Biochemist: The target is Complex III assembly factor LYRM7 from Phlebotominae.

Target sequence: MSATKLNVLQIFKKLHRTSHGVFRNDSHALSAVRMKINEEFRKNSGCKDAEEIQKLIKLAEEVETELRTSVVQAKIIK

Starting nanobody, numbered sequentially: EVQLVESGGGLVQAGGSLRLSCVASGISVFINKLAWYRQPPGNERDWVATIDLFLPKYADSVKGRFTVSRDNAKNTLYLQMNSLEPEDTATYYCWDDDNKIWGQGTLVTVSS

Predicted starting complex, target first:
Amino acid sequence: MSATKLNVLQIFKKLHRTSHGVFRNDSHALSAVRMKINEEFRKNSGCKDAEEIQKLIKLAEEVETELRTSVVQAKIIK
Amino acid sequence: EVQLVESGGGLVQAGGSLRLSCVASGISVFINKLAWYRQPPGNERDWVATIDLFLPKYADSVKGRFTVSRDNAKNTLYLQMNSLEPEDTATYYCWDDDNKIWGQGTLVTVSS
């Protein structure tokens, strides 16, 4: 596994860990966020272009920062 | 219940700027796939921009001039519109793609 692929796995795992911490009391929100993270990374799992992979890593880092710093656990009314 | 309430529309001179807001309830602006659409007078609704968890996407006609963003604390989606042209005149709608819900719209008029 290339160093770039290891970095992708690292940020993927970090996103899931942060999501669990933020949404641990809101199972609907946690499930929705996990599904979207999994889908985005699955869509890009075959990418071999280093520039596109680095773009994905940067996007994922930005989303993780937003989730950790600005997302408040919301009450979701269904 | 899910509700989307747009505001911030008005009259602006060509070349000017305007920021629209879409206050959401019953959903999370961070989680849900949200979009801006616009309906020019006498025409159909046109897609403007979409934001999901990741990178937003824009119609070619607004790229570089319009920016979507979200304020998670206020559960609000924004559309920043710069370098406005008379062709941007329309009623702007917020759309929740996950629940298929429209807001009521806010009118933007760009005068030359």

Structural biologist: All the structures and binding effects here, however plausible, are predicted rather than measured.

Biochemist: The first round is I31V, in the nanobody's CDR1. What happens?

Structural biologist: Ile31 rests against the target's Phe23, Ala29 and Val33, and its backbone hydrogen-bonds to Lys36. With valine, the modelled interface improves greatly. Val31 keeps the same partners, so the contacts don't explain the gain. This design becomes the template, the running best on which mutations are made.

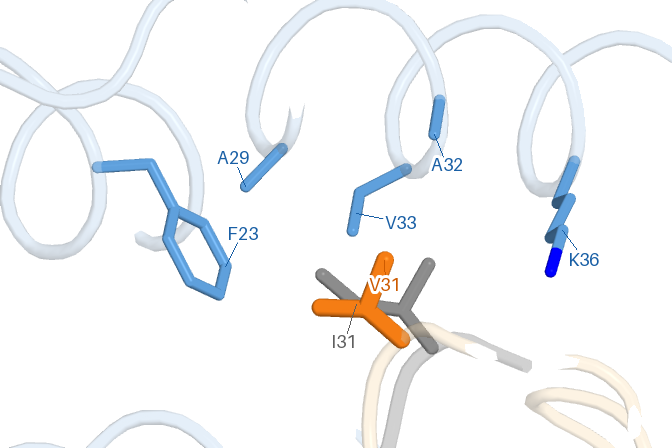
I31V near target Phe23, Ala29, Val33 and Lys36, with the old side chain gray, the new one orange and target residues blue. The close-ups each come from a single predicted structure, whose polar contacts are dashed; the text follows the consensus of the predictions, so the two can differ.

Biochemist: What about F30R, next door?

Structural biologist: Phe30 lies against the target's Val63, Glu66, Leu67 and Val71. The mutation is strongly disfavored by the calculation. Arg30 forms a salt bridge with Glu66 but leaves Leu67. The nanobody's Arg70 and Asn72 lose their polar bonds to Glu66, and its Asp52 loses a salt bridge to target Lys36. The new ion pair probably can't repay those losses.

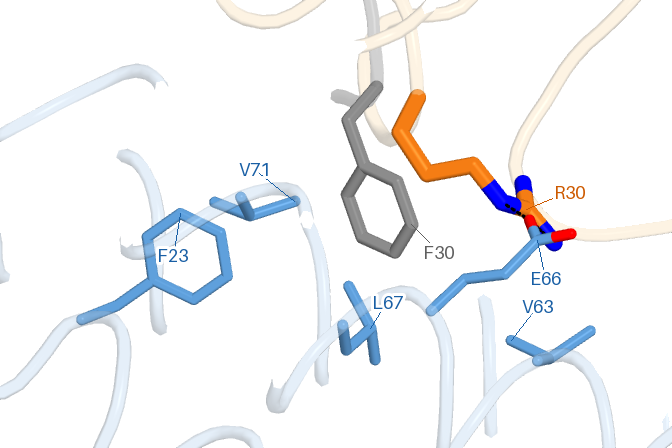
F30R beside target Val63, Glu66, Leu67 and Val71.

Biochemist: And F54K, in CDR2?

Structural biologist: Phe54 sits among the target's Leu15, Ile37, Glu40, Leu59 and Val63. Lysine is predicted to be very harmful, and no reliable binding pose emerges. Despite the nearby glutamate, this site is mostly hydrophobic and probably suits a ring better than a charge.

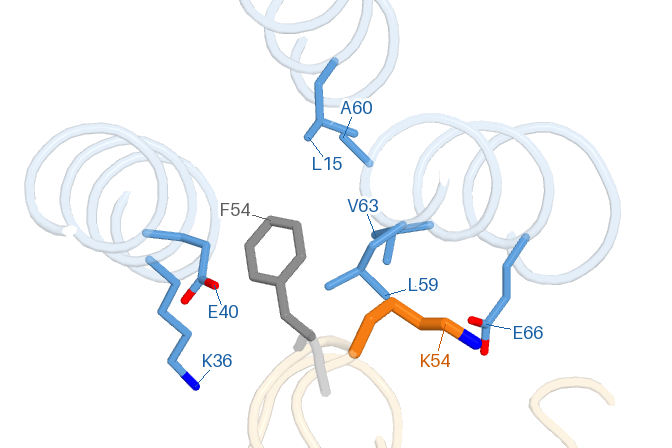
F54K laid onto the template's pose, near target Leu15, Glu40, Leu59 and Val63.

Biochemist: How does F30I fare?

Structural biologist: It replaces the ring that covers the target's Val63, Glu66, Leu67 and Val71. The modelled interface deteriorates sharply, and the nanobody can't be placed with confidence. Hydrophobicity alone seems insufficient, perhaps because a branched side chain can't reproduce the ring's reach and flat face.

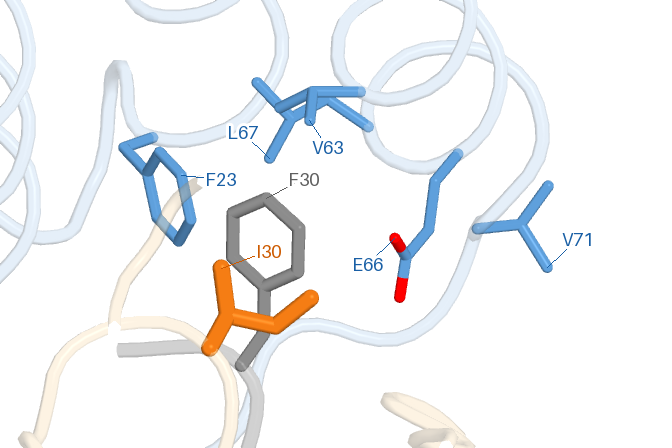
F30I with target Val63, Glu66, Leu67 and Val71.

Biochemist: Next comes L53I+D98Q. What do those residues touch?

Structural biologist: Leu53 in CDR2 contacts the target's Lys36 and Val63, while Asp98 in CDR3 only grazes Lys36 in this template. The pair is computed to be unfavorable. Ile53 keeps Lys36 but trades Val63 for Val33, and Gln98 remains marginal. Altered packing or the lost negative charge could be responsible, but the two can't be separated.

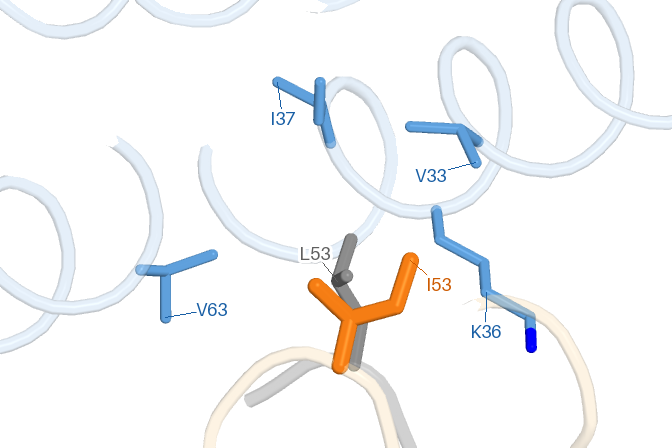
The L53I mutation amid target Val33, Lys36, Ile37 and Val63.

Biochemist: What does F54H do?

Structural biologist: The template still has Phe54 against the target's Leu15, Ile37, Glu40, Leu59 and Val63. Histidine is heavily disfavored by the calculation, and it yields no dependable pose. It is aromatic too, but smaller and more polar, which likely makes it a poor match for those aliphatic side chains.

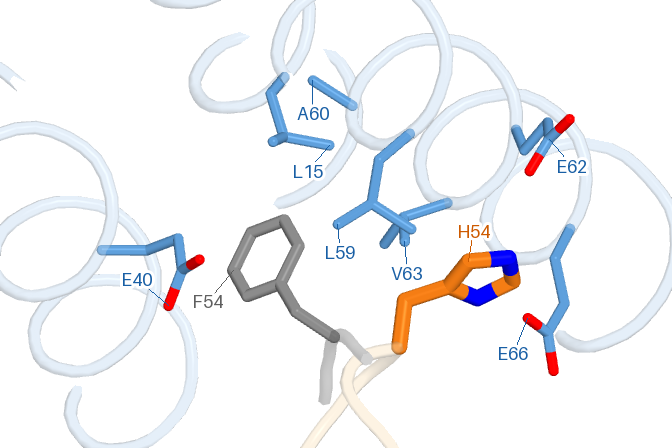
F54H overlaid on the template's pose, with target Leu15, Glu40, Leu59 and Val63.

Biochemist: Back in CDR1, what about V31Y?

Structural biologist: Val31 meets the target's Phe23, Ala29 and Val33, with a backbone bond to Lys36. Tyrosine is predicted to be harmless, with no clear gain. It exchanges Phe23 for Ala32 and keeps the rest, while framework Arg70 gains packing against target Glu66. There is evidently room for a large residue, so small size alone wouldn't explain valine's advantage over isoleucine. Val31 stays.

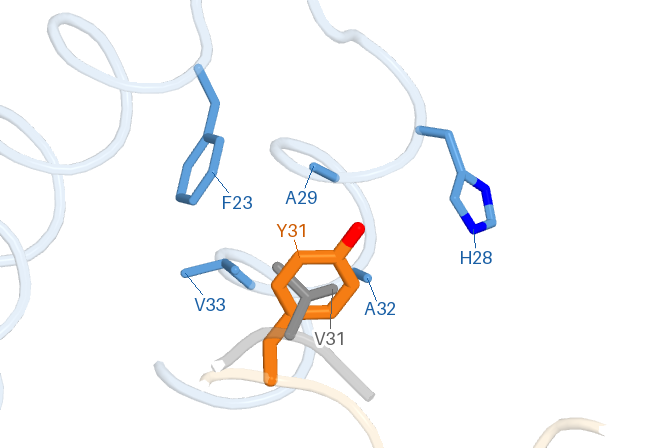
V31Y near target Phe23, Ala29, Ala32 and Val33.

Biochemist: And D52Y, in CDR2?

Structural biologist: Asp52 leans on the target's Lys36 and forms a salt bridge with it. The mutation is computed to be highly unfavorable, leaving the binding pose uncertain. Tyrosine removes the charge and adds considerable bulk, which may be hard to accommodate here.

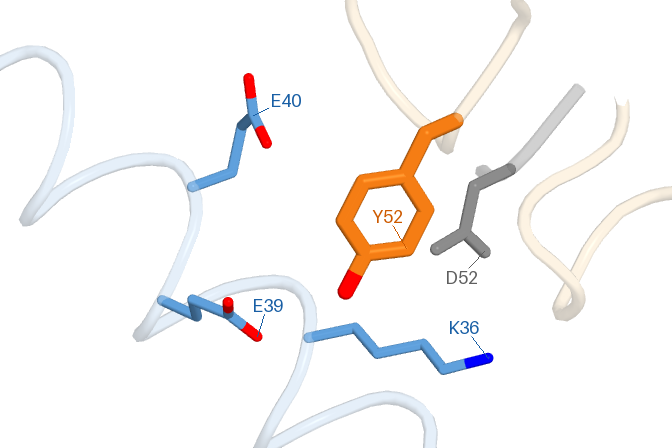
D52Y beside target Lys36, Glu39 and Glu40.

Biochemist: How about D52P?

Structural biologist: Again the starting point is aspartate paired with target Lys36. The modelled interface deteriorates, though less than with tyrosine. Pro52 merely brushes Glu40, and other nanobody residues rearrange: Asn32 gains a backbone bond to Lys36, Leu53 reaches Ile37, Phe54 trades Ile37 for Phe41, and Asn72 loses its bond to Ser70. Besides removing the salt bridge, proline may distort the loop.

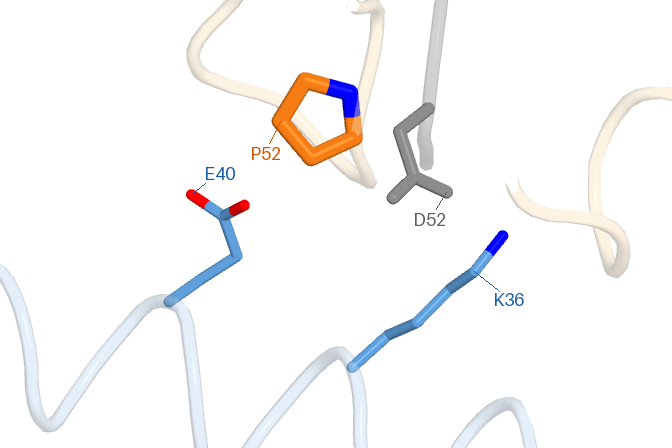
D52P with target Lys36 and Glu40.

Biochemist: What happens with S28Y, in CDR1?

Structural biologist: Ser28 has no consistent contact with the target. Tyrosine is favored by the calculation. It settles against the target's Phe23 and Ala29 and hydrogen-bonds to Asp26. A long aromatic side chain with a polar tip probably reaches surface that serine leaves unused. Tyr28 joins Val31 in the template.

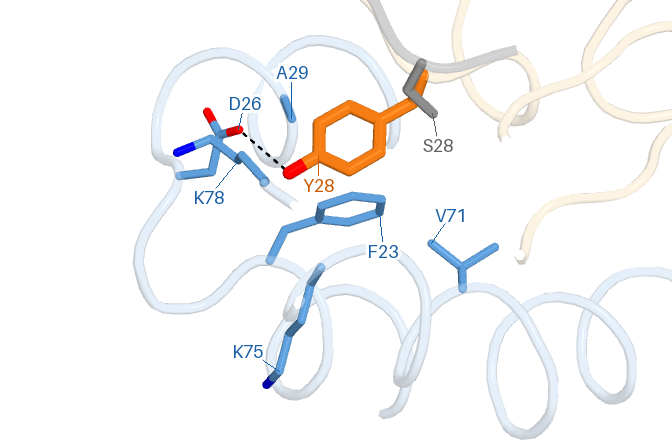
S28Y near target Phe23, Asp26, Ala29 and Val71.

Biochemist: Now D52N+L55R, both in CDR2?

Structural biologist: Asp52 has its salt bridge to target Lys36, and Leu55 touches Leu59. Together the mutations are predicted to be helpful. Asn52 only skims Glu40, but Arg55 forms a salt bridge with that glutamate while still lying against Leu59. Val31 also picks up target Ala32, and Phe54 picks up Phe41. Swapping negative charge for positive near Glu40 plausibly helps, and the Asp52 salt bridge appears dispensable in this combination. Neither mutation can be credited alone, and both enter the template.

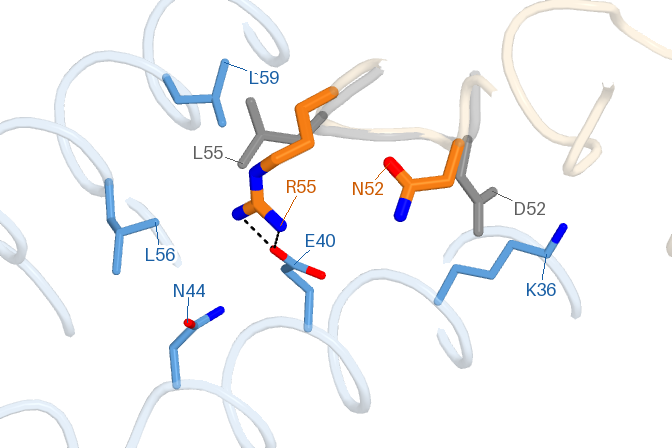
D52N+L55R with target Lys36, Glu40 and Leu59.

Biochemist: What is the effect of Y28M?

Structural biologist: In the current template, Tyr28 contacts the target's Phe23, Ala29, Gln73 and Ala74, and hydrogen-bonds to Asp26 and the Ala74 backbone. With methionine, the modelled interface deteriorates severely. Met28 retains only Phe23, while Val31 loses target Ala32 and Leu53 loses Val33. A flexible chain without a hydroxyl apparently can't tie these parts of the target together.

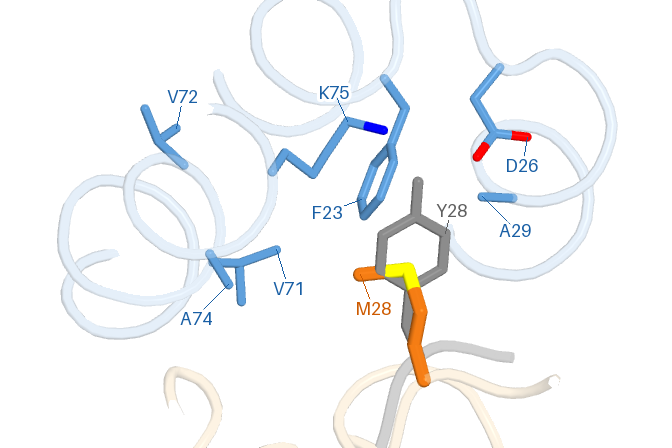
Y28M among target Phe23, Asp26, Ala29 and Ala74.

Biochemist: And F30E?

Structural biologist: Phe30 still covers the target's Val63, Glu66, Leu67 and Val71. Glutamate is computed to be very unfavorable. It loses Val63 and, although it hydrogen-bonds to the Leu67 backbone, brings a negative charge close to Glu66. Tyr28 gains target Val71, but Val31 loses Ala32, and Leu53 loses Val33 and Lys36. Repulsion probably compounds the loss of the ring.

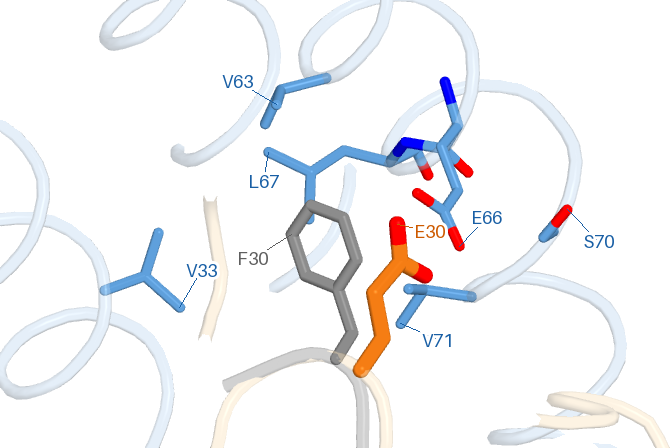
F30E next to target Val63, Glu66, Leu67 and Val71.

Biochemist: What about F54I?

Structural biologist: Phe54 now nestles among the target's Leu15, Ile37, Glu40, Phe41, Ala60 and Val63. Isoleucine is disfavored by the calculation, though less drastically than lysine or histidine. It touches Glu40, Phe41 and Leu59 but misses the rest. Leu53 shifts from target Val33 to Ile37, and Arg55 switches its salt bridge from Glu40 to the target's Glu52. Isoleucine likely has suitable chemistry but too little reach to fill the site.

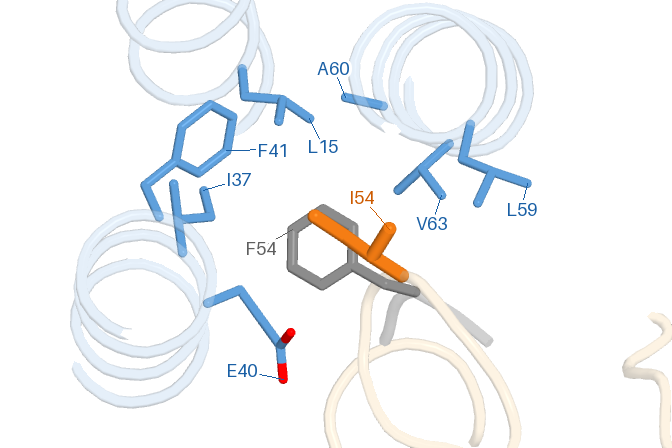
F54I amid target Leu15, Ile37, Glu40, Phe41 and Val63.

Biochemist: How does F30D come out?

Structural biologist: It takes the same phenyl ring off the target's Val63, Glu66, Leu67 and Val71. The mutation is predicted to be severely harmful, and no convincing pose is found. A short acid would presumably cover little of the hydrophobic surface while repelling Glu66.

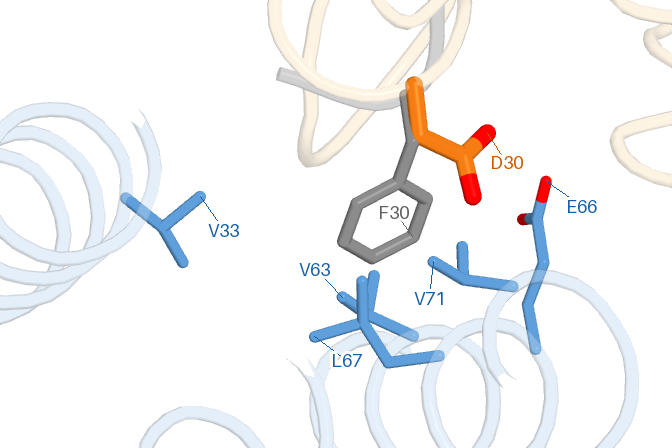
F30D near target Val63, Glu66, Leu67 and Val71.

Biochemist: And F30G?

Structural biologist: This removes the side chain spanning target Val63, Glu66, Leu67 and Val71 altogether. The modelled interface deteriorates greatly. Gly30 makes no lasting contact. Val31 gains packing on target Lys36 and Asn72 on Glu66, but Val31 loses Ala32 and Leu53 loses Lys36. No charge or bulk is introduced, which suggests that the ring itself matters, though glycine may also loosen the loop.

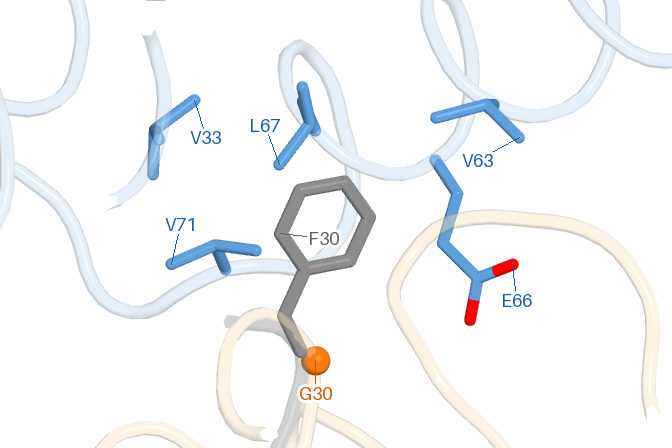
F30G with target Val63, Glu66, Leu67 and Val71.

Biochemist: What does Y28N do?

Structural biologist: Tyr28 spans the target's Phe23, Ala29, Gln73 and Ala74, bonding to Asp26 and the Ala74 backbone. Asparagine is computed to be unfavorable. It hardly reaches Phe23. Asn52 gains packing and a hydrogen bond with target Lys36, but Val31, Leu53 and Phe54 lose Ala32, Val33 and Phe41, respectively. Asparagine is probably too short to use its polar groups as tyrosine does, though the contacts don't explain why it costs less than methionine.

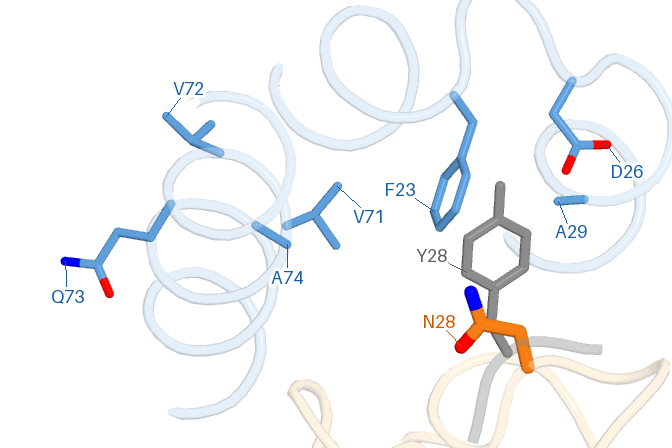
Y28N beside target Phe23, Asp26, Gln73 and Ala74.

Biochemist: Which design is best overall?

Structural biologist: The template carrying S28Y+I31V+D52N+L55R. It is strongly favored by the calculation over the starting nanobody, and its interface is predicted with confidence.

Final sequence: EVQLVESGGGLVQAGGSLRLSCVASGIYVFVNKLAWYRQPPGNERDWVATINLFRPKYADSVKGRFTVSRDNAKNTLYLQMNSLEPEDTATYYCWDDDNKIWGQGTLVTVSS

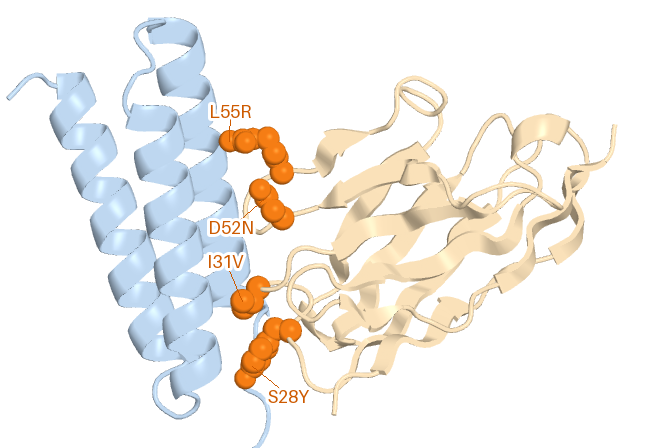
The whole final complex, with the target pale blue, the nanobody pale orange and the side chains that differ from the start as orange spheres.

Biochemist: So what does this target want from a binder?

Structural biologist: The predictions favor phenylalanines at nanobody positions 30 and 54, on largely hydrophobic parts of the target's helices. Phe30 covers Val63, Leu67 and Val71, while Phe54 fills the site around Leu15, Ile37, Phe41 and Ala60. They also favor tyrosine at 28, whose ring lies against target Phe23 and Ala29 and whose hydroxyl can reach polar partners. At 31, valine and tyrosine both outdo isoleucine, and Leu53 adds packing nearby.

Around that core, the favored design has Asn52 together with Arg55, which pairs with target Glu40. It keeps Asp98 near Lys36, and framework Arg70 and Asn72 bonded to Glu66, although none of those residues is tested alone.

The calculations argue against charged, smaller or branched replacements for either phenylalanine, against methionine or asparagine at 28, and against tyrosine or proline at 52. Here a new salt bridge is favored when it comes with the aromatic packing intact, and disfavored when it takes a ring's place.